# Fitting an antibody to a protein-glutamate methylesterase

How does one binder accommodate positive charge, negative charge and nonpolar surface side by side? That is the problem at this site on a protein-glutamate methylesterase from Bacillaceae, where helices and loops present all of them to an antibody Fv.

The target sequence: MKINKKIICIGTSTGGPRALQTVLTQLPENLPAPIVIVQHMPPTFTKSLANRLDAICEIAVKEAEDGEELQNGVAYIAPGGKHLKVVEAGLRLVANITEEPTVNGHRPSVDVLFHSASLLDPYDKIAVIMTGMGADGAAGLIEMKQRGETHAIAEAEASCIVFGMPRAAVNTGMVDTIVELDQIASHILKYIG

The starting design: VH: EVQLVESGGGLVQPDGSLRLSCAVSGYSISGGYEWNWIRQAPGKGLEWVASVFLADVTDYNPSVKGRITISRDDSKNTFYLQMNSLRAEDTAVYYCARNFFDKGLQAADVWGQGTLVTVSS VL: DIQLTQSPSSLSASVGDRVTITCRASQSISTSRKTSLNWYQQKPGKAPKLLIYAASILHSGVPSRFSGSGSGTDFTLTISSLQPEDFATYYCQQIRRLPPTFGQGTKVEIK

This is the structural model for those sequences.
Amino acid sequence: MKINKKIICIGTSTGGPRALQTVLTQLPENLPAPIVIVQHMPPTFTKSLANRLDAICEIAVKEAEDGEELQNGVAYIAPGGKHLKVVEAGLRLVANITEEPTVNGHRPSVDVLFHSASLLDPYDKIAVIMTGMGADGAAGLIEMKQRGETHAIAEAEASCIVFGMPRAAVNTGMVDTIVELDQIASHILKYIG
Amino acid sequence: EVQLVESGGGLVQPDGSLRLSCAVSGYSISGGYEWNWIRQAPGKGLEWVASVFLADVTDYNPSVKGRITISRDDSKNTFYLQMNSLRAEDTAVYYCARNFFDKGLQAADVWGQGTLVTVSS
Amino acid sequence: DIQLTQSPSSLSASVGDRVTITCRASQSISTSRKTSLNWYQQKPGKAPKLLIYAASILHSGVPSRFSGSGSGTDFTLTISSLQPEDFATYYCQQIRRLPPTFGQGTKVEIK
Repeated sequence: MKINKKIICIGTSTGGPRALQTVLTQLPENLPAPIVIVQHMPPTFTKSLANRLDAICEIAVKEAEDGEELQNGVAYIAPGGKHLKVVEAGLRLVANITEEPTVNGHRPSVDVLFHSASLLDPYDKIAVIMTGMGADGAAGLIEMKQRGETHAIAEAEASCIVFGMPRAAVNTGMVDTIVELDQIASHILKYIG
Repeated sequence: EVQLVESGGGLVQPDGSLRLSCAVSGYSISGGYEWNWIRQAPGKGLEWVASVFLADVTDYNPSVKGRITISRDDSKNTFYLQMNSLRAEDTAVYYCARNFFDKGLQAADVWGQGTLVTVSS
Repeated sequence: DIQLTQSPSSLSASVGDRVTITCRASQSISTSRKTSLNWYQQKPGKAPKLLIYAASILHSGVPSRFSGSGSGTDFTLTISSLQPEDFATYYCQQIRRLPPTFGQGTKVEIK
């Protein structure tokens, strides 16, 4: 029996910092996957968000650095003003930070992160889209589902500050699980196994 | 030198309202710290009331949720505690405090002098 | 909520004495990478002042006679040689889980 490595990919916008707090604080320090996160946010704020989350979570949380190997039990937040991609480098999974043009009006863009994750093999993916305006992440989710094993979670309308990005994800037909914010961590853990 | 100064305390009737202010000097309120209200009833210990991080990440002690709102105004470098439906048990000295974050650690490293709120019986 | 229980509630000691204050948490506030337990000193009529964070790290400017130790659920604050200015109430605080909570305090009186 082969057990693939796992990666958790999260996209958020308006209301995202509180959503991230709710989800990440419920994750155990021995989580057997890295987490990569796009929160639509300007450059100077993503370091502060990561520092706060690092202080209140069992997992480590940091702003992603270009070229670093991703580690289990660590969440990597895309730096504001830049894109975060995940890339295989030999047997390692590596963060790639780029300054390519905005996508869907955003840099970082959830679609950029999700597209890069769709190219990973042999990884099982968990894609999570939570509160935010717009539709960023929907196209990338389609790619992730089409290219490999992905479990897709969208935040339910009842808990969203803005039911835009999760609605767009649901409308793709690719979402497997729709749950309120306080249930998202338990569903991640259920799939991560 | 970072300083926090509370104002707006005083005597208020039960079921009344007050707004407390914490003016921050020597540091920008938007600079990545967590801003807190902590209270102390006369002769009693310390109780955390509420916090705000970034413009809109707020948390409240369950004992005050629904009656108290924390907010901030970056243009005035000030954060606030709006207290409604006040009860005798809300009588306390209210402190504002700043929490720093460092390598997964946090603590309140700067405190104001406190402002007394008295809810008359 | 995580409850913190301090012992003793009050004590009297002479200048030069070693003083130990304990703080017990109702559940663990440690992980493999951090311990979220802080100590504060409060003198009468004044705001609290941070002494120790992360159970054992001395805050800048705090005299070396203060030290903290412990992990999991059991923590101590030690004053190795009590000084007259150490008359105060001492509070432990956990900030592992919301809501952050404080111990009930330990009042230290100098004979």

Nobody has measured binding here; every structure and outcome is a computed prediction. Binder residues carry H: or L: for the heavy or light chain, target residues have no prefix, and numbering runs sequentially along each chain. Each mutant is built on the best design so far, the incumbent, and compared with it.

## Lysine at H:105, valine at L:29

If we put lysine in place of H:Leu105 and valine in place of L:Ile29, do we lose affinity? No, we are predicted to gain it. Leucine and lysine alike only graze Ala55, and neither residue at L:29 keeps hold of the target, so the contacts leave the gain unexplained. Both swaps go forward.

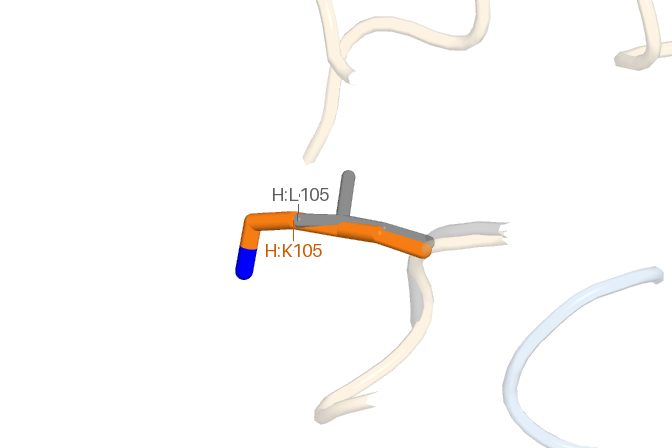
Lysine in place of H:Leu105, with no target residue near enough to draw; in close-ups the old side chain is gray, the new one orange and the target blue. Each close-up shows one of several predicted models, with close polar atoms joined by dashes; the text counts only contacts that most of the models share.

## Leucine at H:101 and L:34

Is leucine in place of both H:Phe101 and L:Lys34 expected to enhance affinity or reduce it? To reduce it sharply, and the model cannot place this mutant reliably. In the incumbent, the CDR-H3 phenylalanine lies against Asn51, Arg52 and Ala55, while the CDR-L1 lysine hydrogen-bonds to the backbone of Asp54, Ala55 and Cys57. Leucine offers neither a flat ring nor a side-chain donor, so either loss could matter.

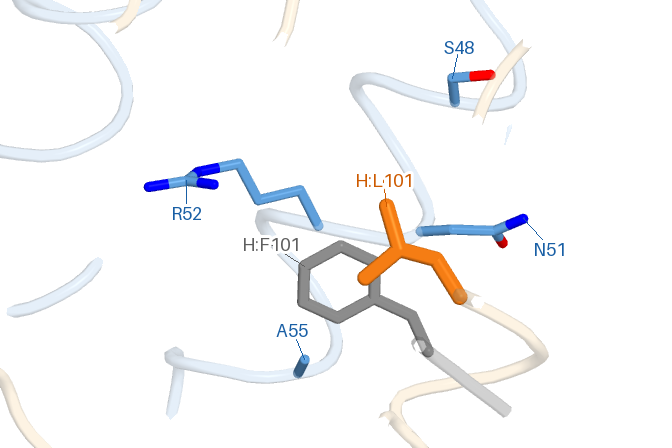
Leucine in place of H:Phe101, with Ser48, Asn51, Arg52 and Ala55.

## Isoleucine at H:32, threonine at L:97

Does isoleucine in place of H:Gly32, with threonine in place of L:Arg97, affect binding? It seems to: predicted binding weakens greatly. Glycine only brushes Ser48, whereas isoleucine packs against it and adds a backbone hydrogen bond. Threonine, however, gives up arginine's salt bridge to Glu58. The cost may lie there, or in forcing a branched residue into CDR-H1.

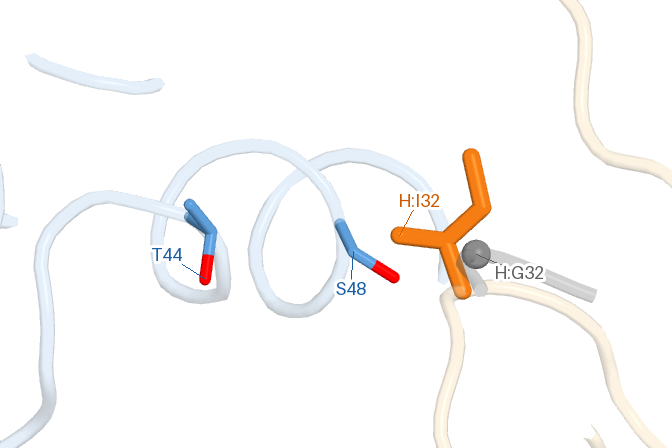
Isoleucine in place of H:Gly32, with Thr44 and Ser48.

## Glycine at H:107, lysine at L:96

Suppose we build glycine in place of H:Ala107 and lysine in place of L:Arg96: would that beat the incumbent? Most likely yes, the model says. Lysine keeps the salt bridge from CDR-L3 to Glu58, so either positive side chain can serve that acid. H:107 has no lasting contact before or after, and the source of the gain is unclear. This mutant becomes the incumbent.

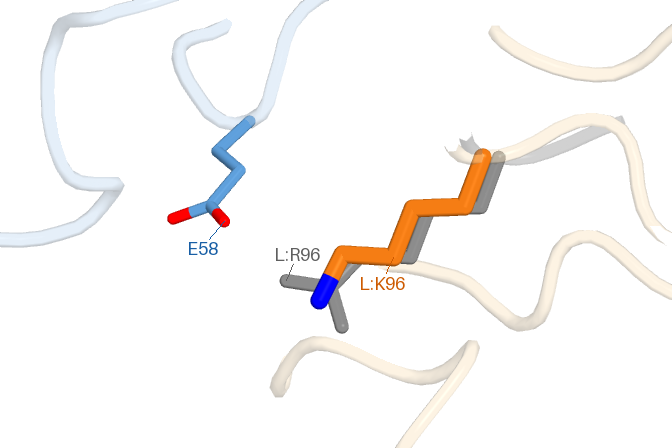
Lysine in place of L:Arg96, with Glu58.

## Aspartate at L:36, valine at L:95

With aspartate in place of L:Ser36 and valine in place of L:Ile95, does affinity drop? No, predicted affinity rises. Neither original residue steadily touches the target, nor does the valine, and the aspartate merely skims Ala55. Perhaps the swaps help shape the light-chain loops, though the contacts cannot show that. We keep both.

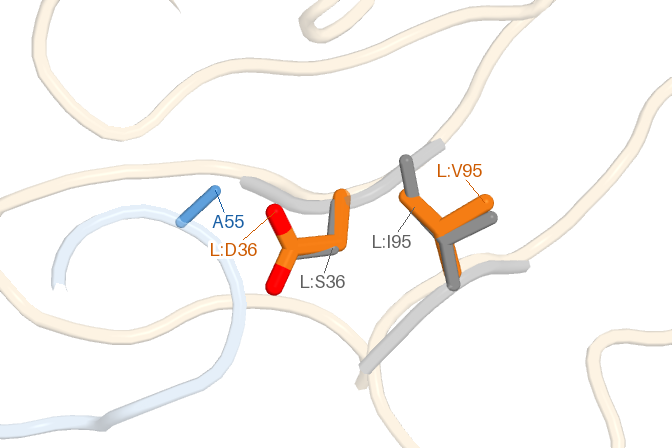
Aspartate in place of L:Ser36 and valine in place of L:Ile95, with Ala55.

## Aspartate at H:101, alanine at L:31

Should we expect aspartate in place of H:Phe101, with alanine in place of L:Thr31, to raise affinity or lower it? The prediction is a steep fall, with no trustworthy bound structure. We lose the ring covering Asn51, Arg52 and Ala55, and the threonine resting on Glu29 and Glu58. An acid near Arg52 sounds attractive, but it probably cannot replace that broad packing surface.

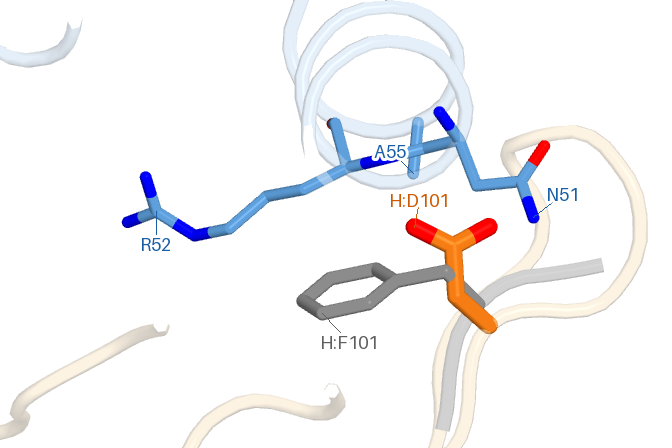
Aspartate in place of H:Phe101, laid onto the earlier design's pose, with Asn51, Arg52 and Ala55.

## Methionine at H:53, aspartate at H:54

Tell me whether methionine in place of H:Phe53 and aspartate in place of H:Leu54 change binding. They appear to: modelled binding is far weaker. Methionine retains phenylalanine's contacts with Ser48 and Arg52 but misses Leu49. Aspartate abandons leucine's partner, Pro17, to lie against Phe45 and hydrogen-bond to Ser48. That polar bond probably repays little of the nonpolar packing CDR-H2 loses.

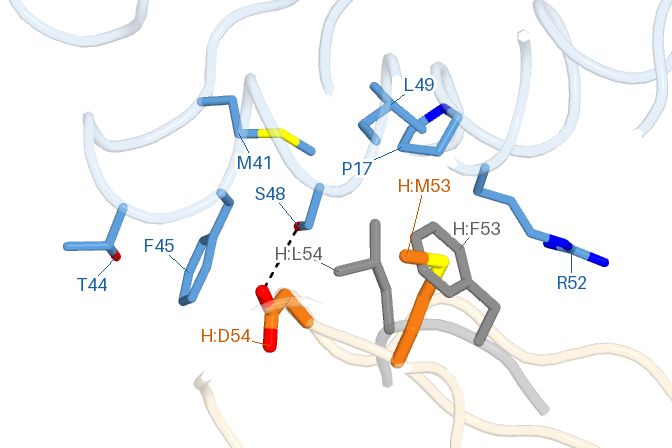
Methionine in place of H:Phe53 and aspartate in place of H:Leu54, with target residues including Pro17, Phe45, Ser48, Leu49 and Arg52.

## Isoleucine at H:57, phenylalanine at L:33

Would a mutant with isoleucine in place of H:Val57 and phenylalanine in place of L:Arg33 outbind the incumbent? Probably not; it is predicted to fall far short. Isoleucine sits on Pro17 as valine does. But the arginine hydrogen-bonds to the backbone of Asp54, Cys57, Glu58 and Ile59, forms a salt bridge with Asp54 and packs against Ala60. Phenylalanine, lacking charge and donors, just grazes Glu29 and Glu58, making this swap the likelier cause.

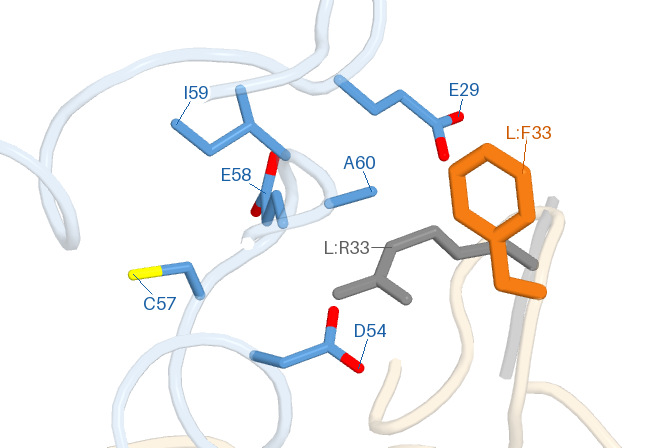
Phenylalanine in place of L:Arg33, with Glu29, Asp54, Cys57, Glu58, Ile59 and Ala60.

## Aspartate at H:54, arginine at H:57

If we put aspartate in place of H:Leu54 and arginine in place of H:Val57, do we lose affinity? Yes, predicted affinity falls a long way. Both original residues pack on Pro17, which aspartate hardly reaches. Arginine contacts Pro17 and Arg18 and hydrogen-bonds to Gln21, but brings positive charge close to Arg18 and Arg52.

Repulsion may explain why its neighbors suffer: H:Thr58 loses its backbone hydrogen bond to Arg18, H:Asp59 its salt bridge to Arg18, and H:Phe53 its contact with Leu49. A salt bridge regained between L:Arg97 and Glu58 does not compensate.

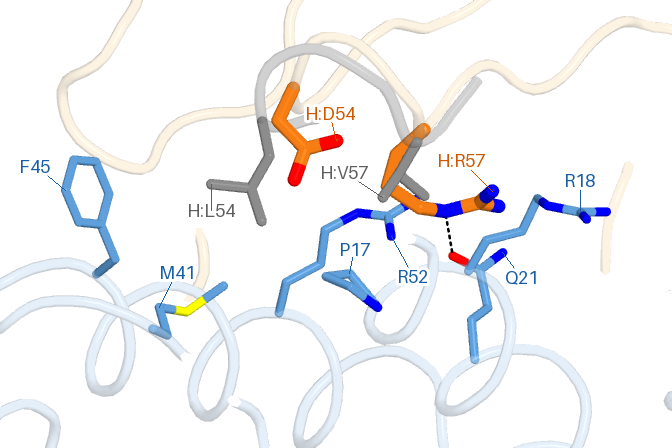
Arginine in place of H:Val57 and aspartate in place of H:Leu54, with target residues including Pro17, Arg18, Gln21 and Arg52.

## Asparagine at H:53, lysine at H:58

Are asparagine in place of H:Phe53 and lysine in place of H:Thr58 expected to enhance affinity or reduce it? To reduce it heavily, leaving the binding position uncertain. Small, polar asparagine seems a poor substitute for the ring against Ser48, Leu49 and Arg52. Threonine bonds to Arg18 through its backbone, which lysine could also do, but lysine's charge may be unwelcome there.

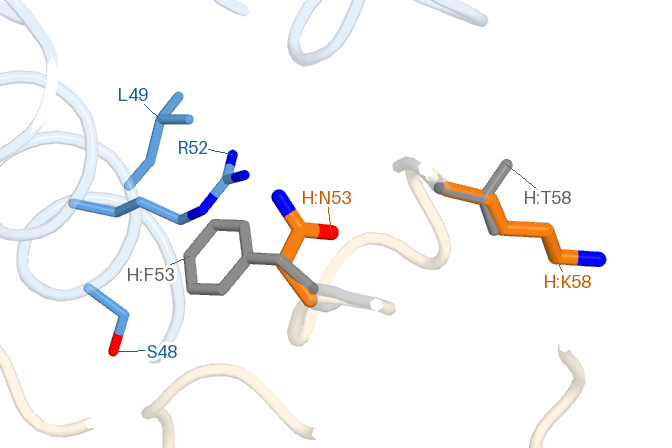
Asparagine in place of H:Phe53 and lysine in place of H:Thr58, laid onto the earlier design's pose, with Ser48, Leu49 and Arg52.

## Aspartate at H:31, lysine at H:54

Does aspartate in place of H:Gly31, with lysine in place of H:Leu54, alter binding? Apparently so: computed binding weakens. H:31 has no steady contact either way. Lysine leaves Pro17 for Phase-adjacent packing on Phe45, while H:Phe53 picks up Phe45 and H:Ala55 meets both Pro17 and Phe45. Every mutant charging H:54 has done worse, suggesting that nonpolar leucine suits the proline, although each carries a second swap.

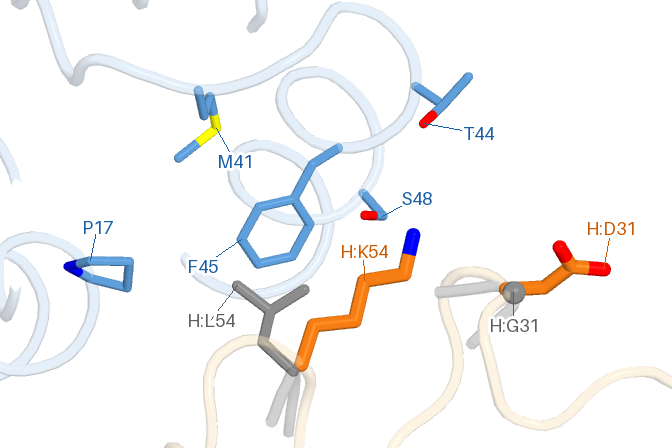
Lysine in place of H:Leu54 and aspartate in place of H:Gly31, with target residues including Pro17, Phe45 and Ser48.

## Leucine at H:34, tyrosine at H:106

Assuming we made leucine in place of H:Glu34 and tyrosine in place of H:Gln106, would we beat the incumbent? Probably not; predicted binding is much poorer, and no dependable complex emerges. Leucine cannot make glutamate's salt bridge to Arg52, perhaps leaving that charge poorly satisfied. Tyrosine may also be too bulky where glutamine rests on Ala55.

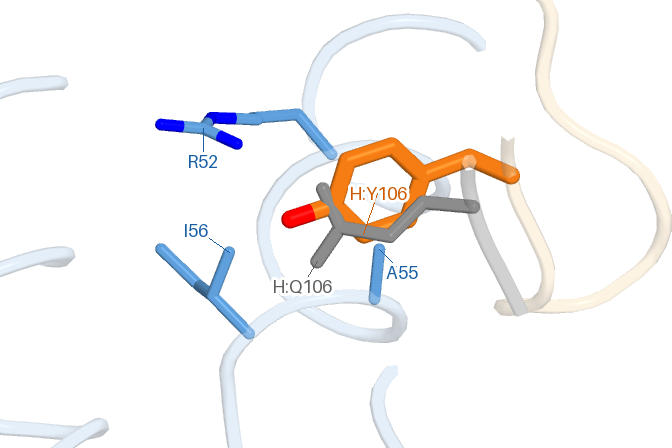
Tyrosine in place of H:Gln106, with Arg52, Ala55 and Ile56.

## Aspartate at H:57, isoleucine at L:31

Do we give up affinity with aspartate in place of H:Val57 and isoleucine in place of L:Thr31? Yes, modelled affinity falls. Aspartate trades packing on Pro17 for salt bridges to Arg18 and Arg52, while isoleucine keeps threonine's contact with Glu58 but loses Glu29. Those arginines already pair with H:Asp59, so another acid may add too little to cover the lost packing.

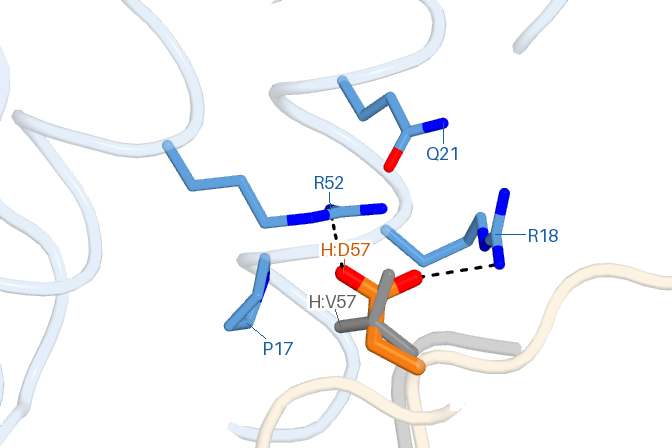
Aspartate in place of H:Val57, with Pro17, Arg18, Gln21 and Arg52.

## Asparagine at H:32, phenylalanine at H:106

Which way is affinity expected to move with asparagine in place of H:Gly32 and phenylalanine in place of H:Gln106? The prediction is downward. Asparagine packs against Ser48 and hydrogen-bonds to it, and phenylalanine preserves the contact with Ala55. The contacts do not explain the decline; possibly CDR-H1 needs glycine's flexibility, or H:106 a polar tip.

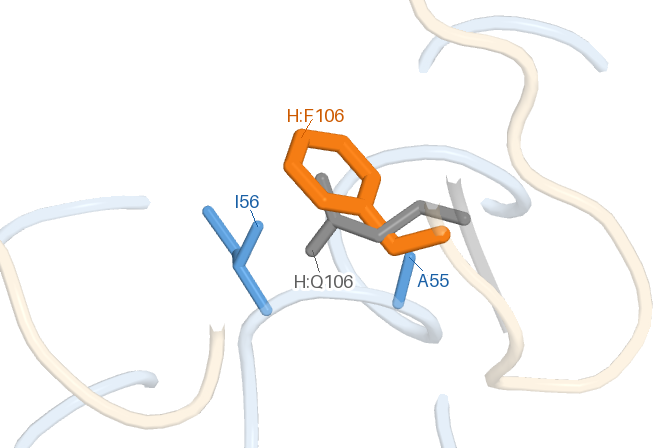
Phenylalanine in place of H:Gln106, with Ala55 and Ile56.

## Glutamine at H:59, histidine at L:32

Tell me whether glutamine in place of H:Asp59, with histidine in place of L:Ser32, affects binding. It seems to: predicted binding weakens. Histidine keeps serine's hydrogen bonds to Glu29 and adds packing. Glutamine hydrogen-bonds to Gln21 and Arg52, but aspartate's salt bridges to Arg18 and Arg52 vanish, as does the backbone bond from H:Thr58 to Arg18. The missing charge is the more plausible cause.

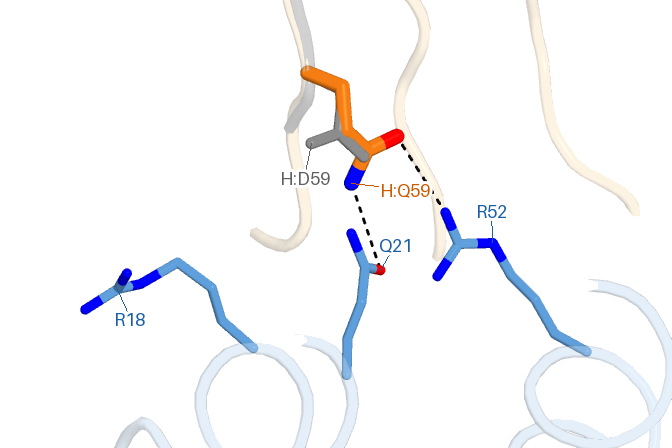
Glutamine in place of H:Asp59, with Arg18, Gln21 and Arg52.

## What this target wants from a binder

The best design carries H:Lys105, H:Gly107, L:Val29, L:Asp36, L:Val95 and L:Lys96. It is predicted to bind far better than the start, with a confidently modelled interface.

Its sequence: VH: EVQLVESGGGLVQPDGSLRLSCAVSGYSISGGYEWNWIRQAPGKGLEWVASVFLADVTDYNPSVKGRITISRDDSKNTFYLQMNSLRAEDTAVYYCARNFFDKGKQGADVWGQGTLVTVSS VL: DIQLTQSPSSLSASVGDRVTITCRASQSVSTSRKTDLNWYQQKPGKAPKLLIYAASILHSGVPSRFSGSGSGTDFTLTISSLQPEDFATYYCQQVKRLPPTFGQGTKVEIK

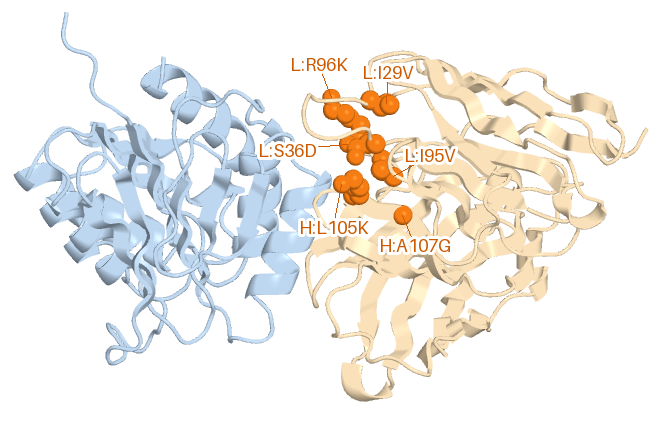
The final complex, with the target pale blue, the binder pale orange and side chains that differ from the start as orange spheres.

Because swaps come in pairs, each position's role remains an inference. On the heavy chain, the predictions favor acids at H:34 and H:59 for Arg52 and Arg18, phenylalanines at H:53 and H:101 against the helix bearing Arg52, and nonpolar leucine and valine at H:54 and H:57 on Pro17. On the light chain, they favor arginine at L:33 for Asp54 and the nearby backbone, lysine at L:34 for the backbone of Ala55, small polar residues at L:31 and L:32 by Glu29, and a positive charge at L:96 for Glu58.

They disfavor losing those rings or charges, charging the residues on Pro17, enlarging H:Gly32 and putting a ring at H:106. The predicted gains come from conservative or peripheral swaps that leave the central contacts in place.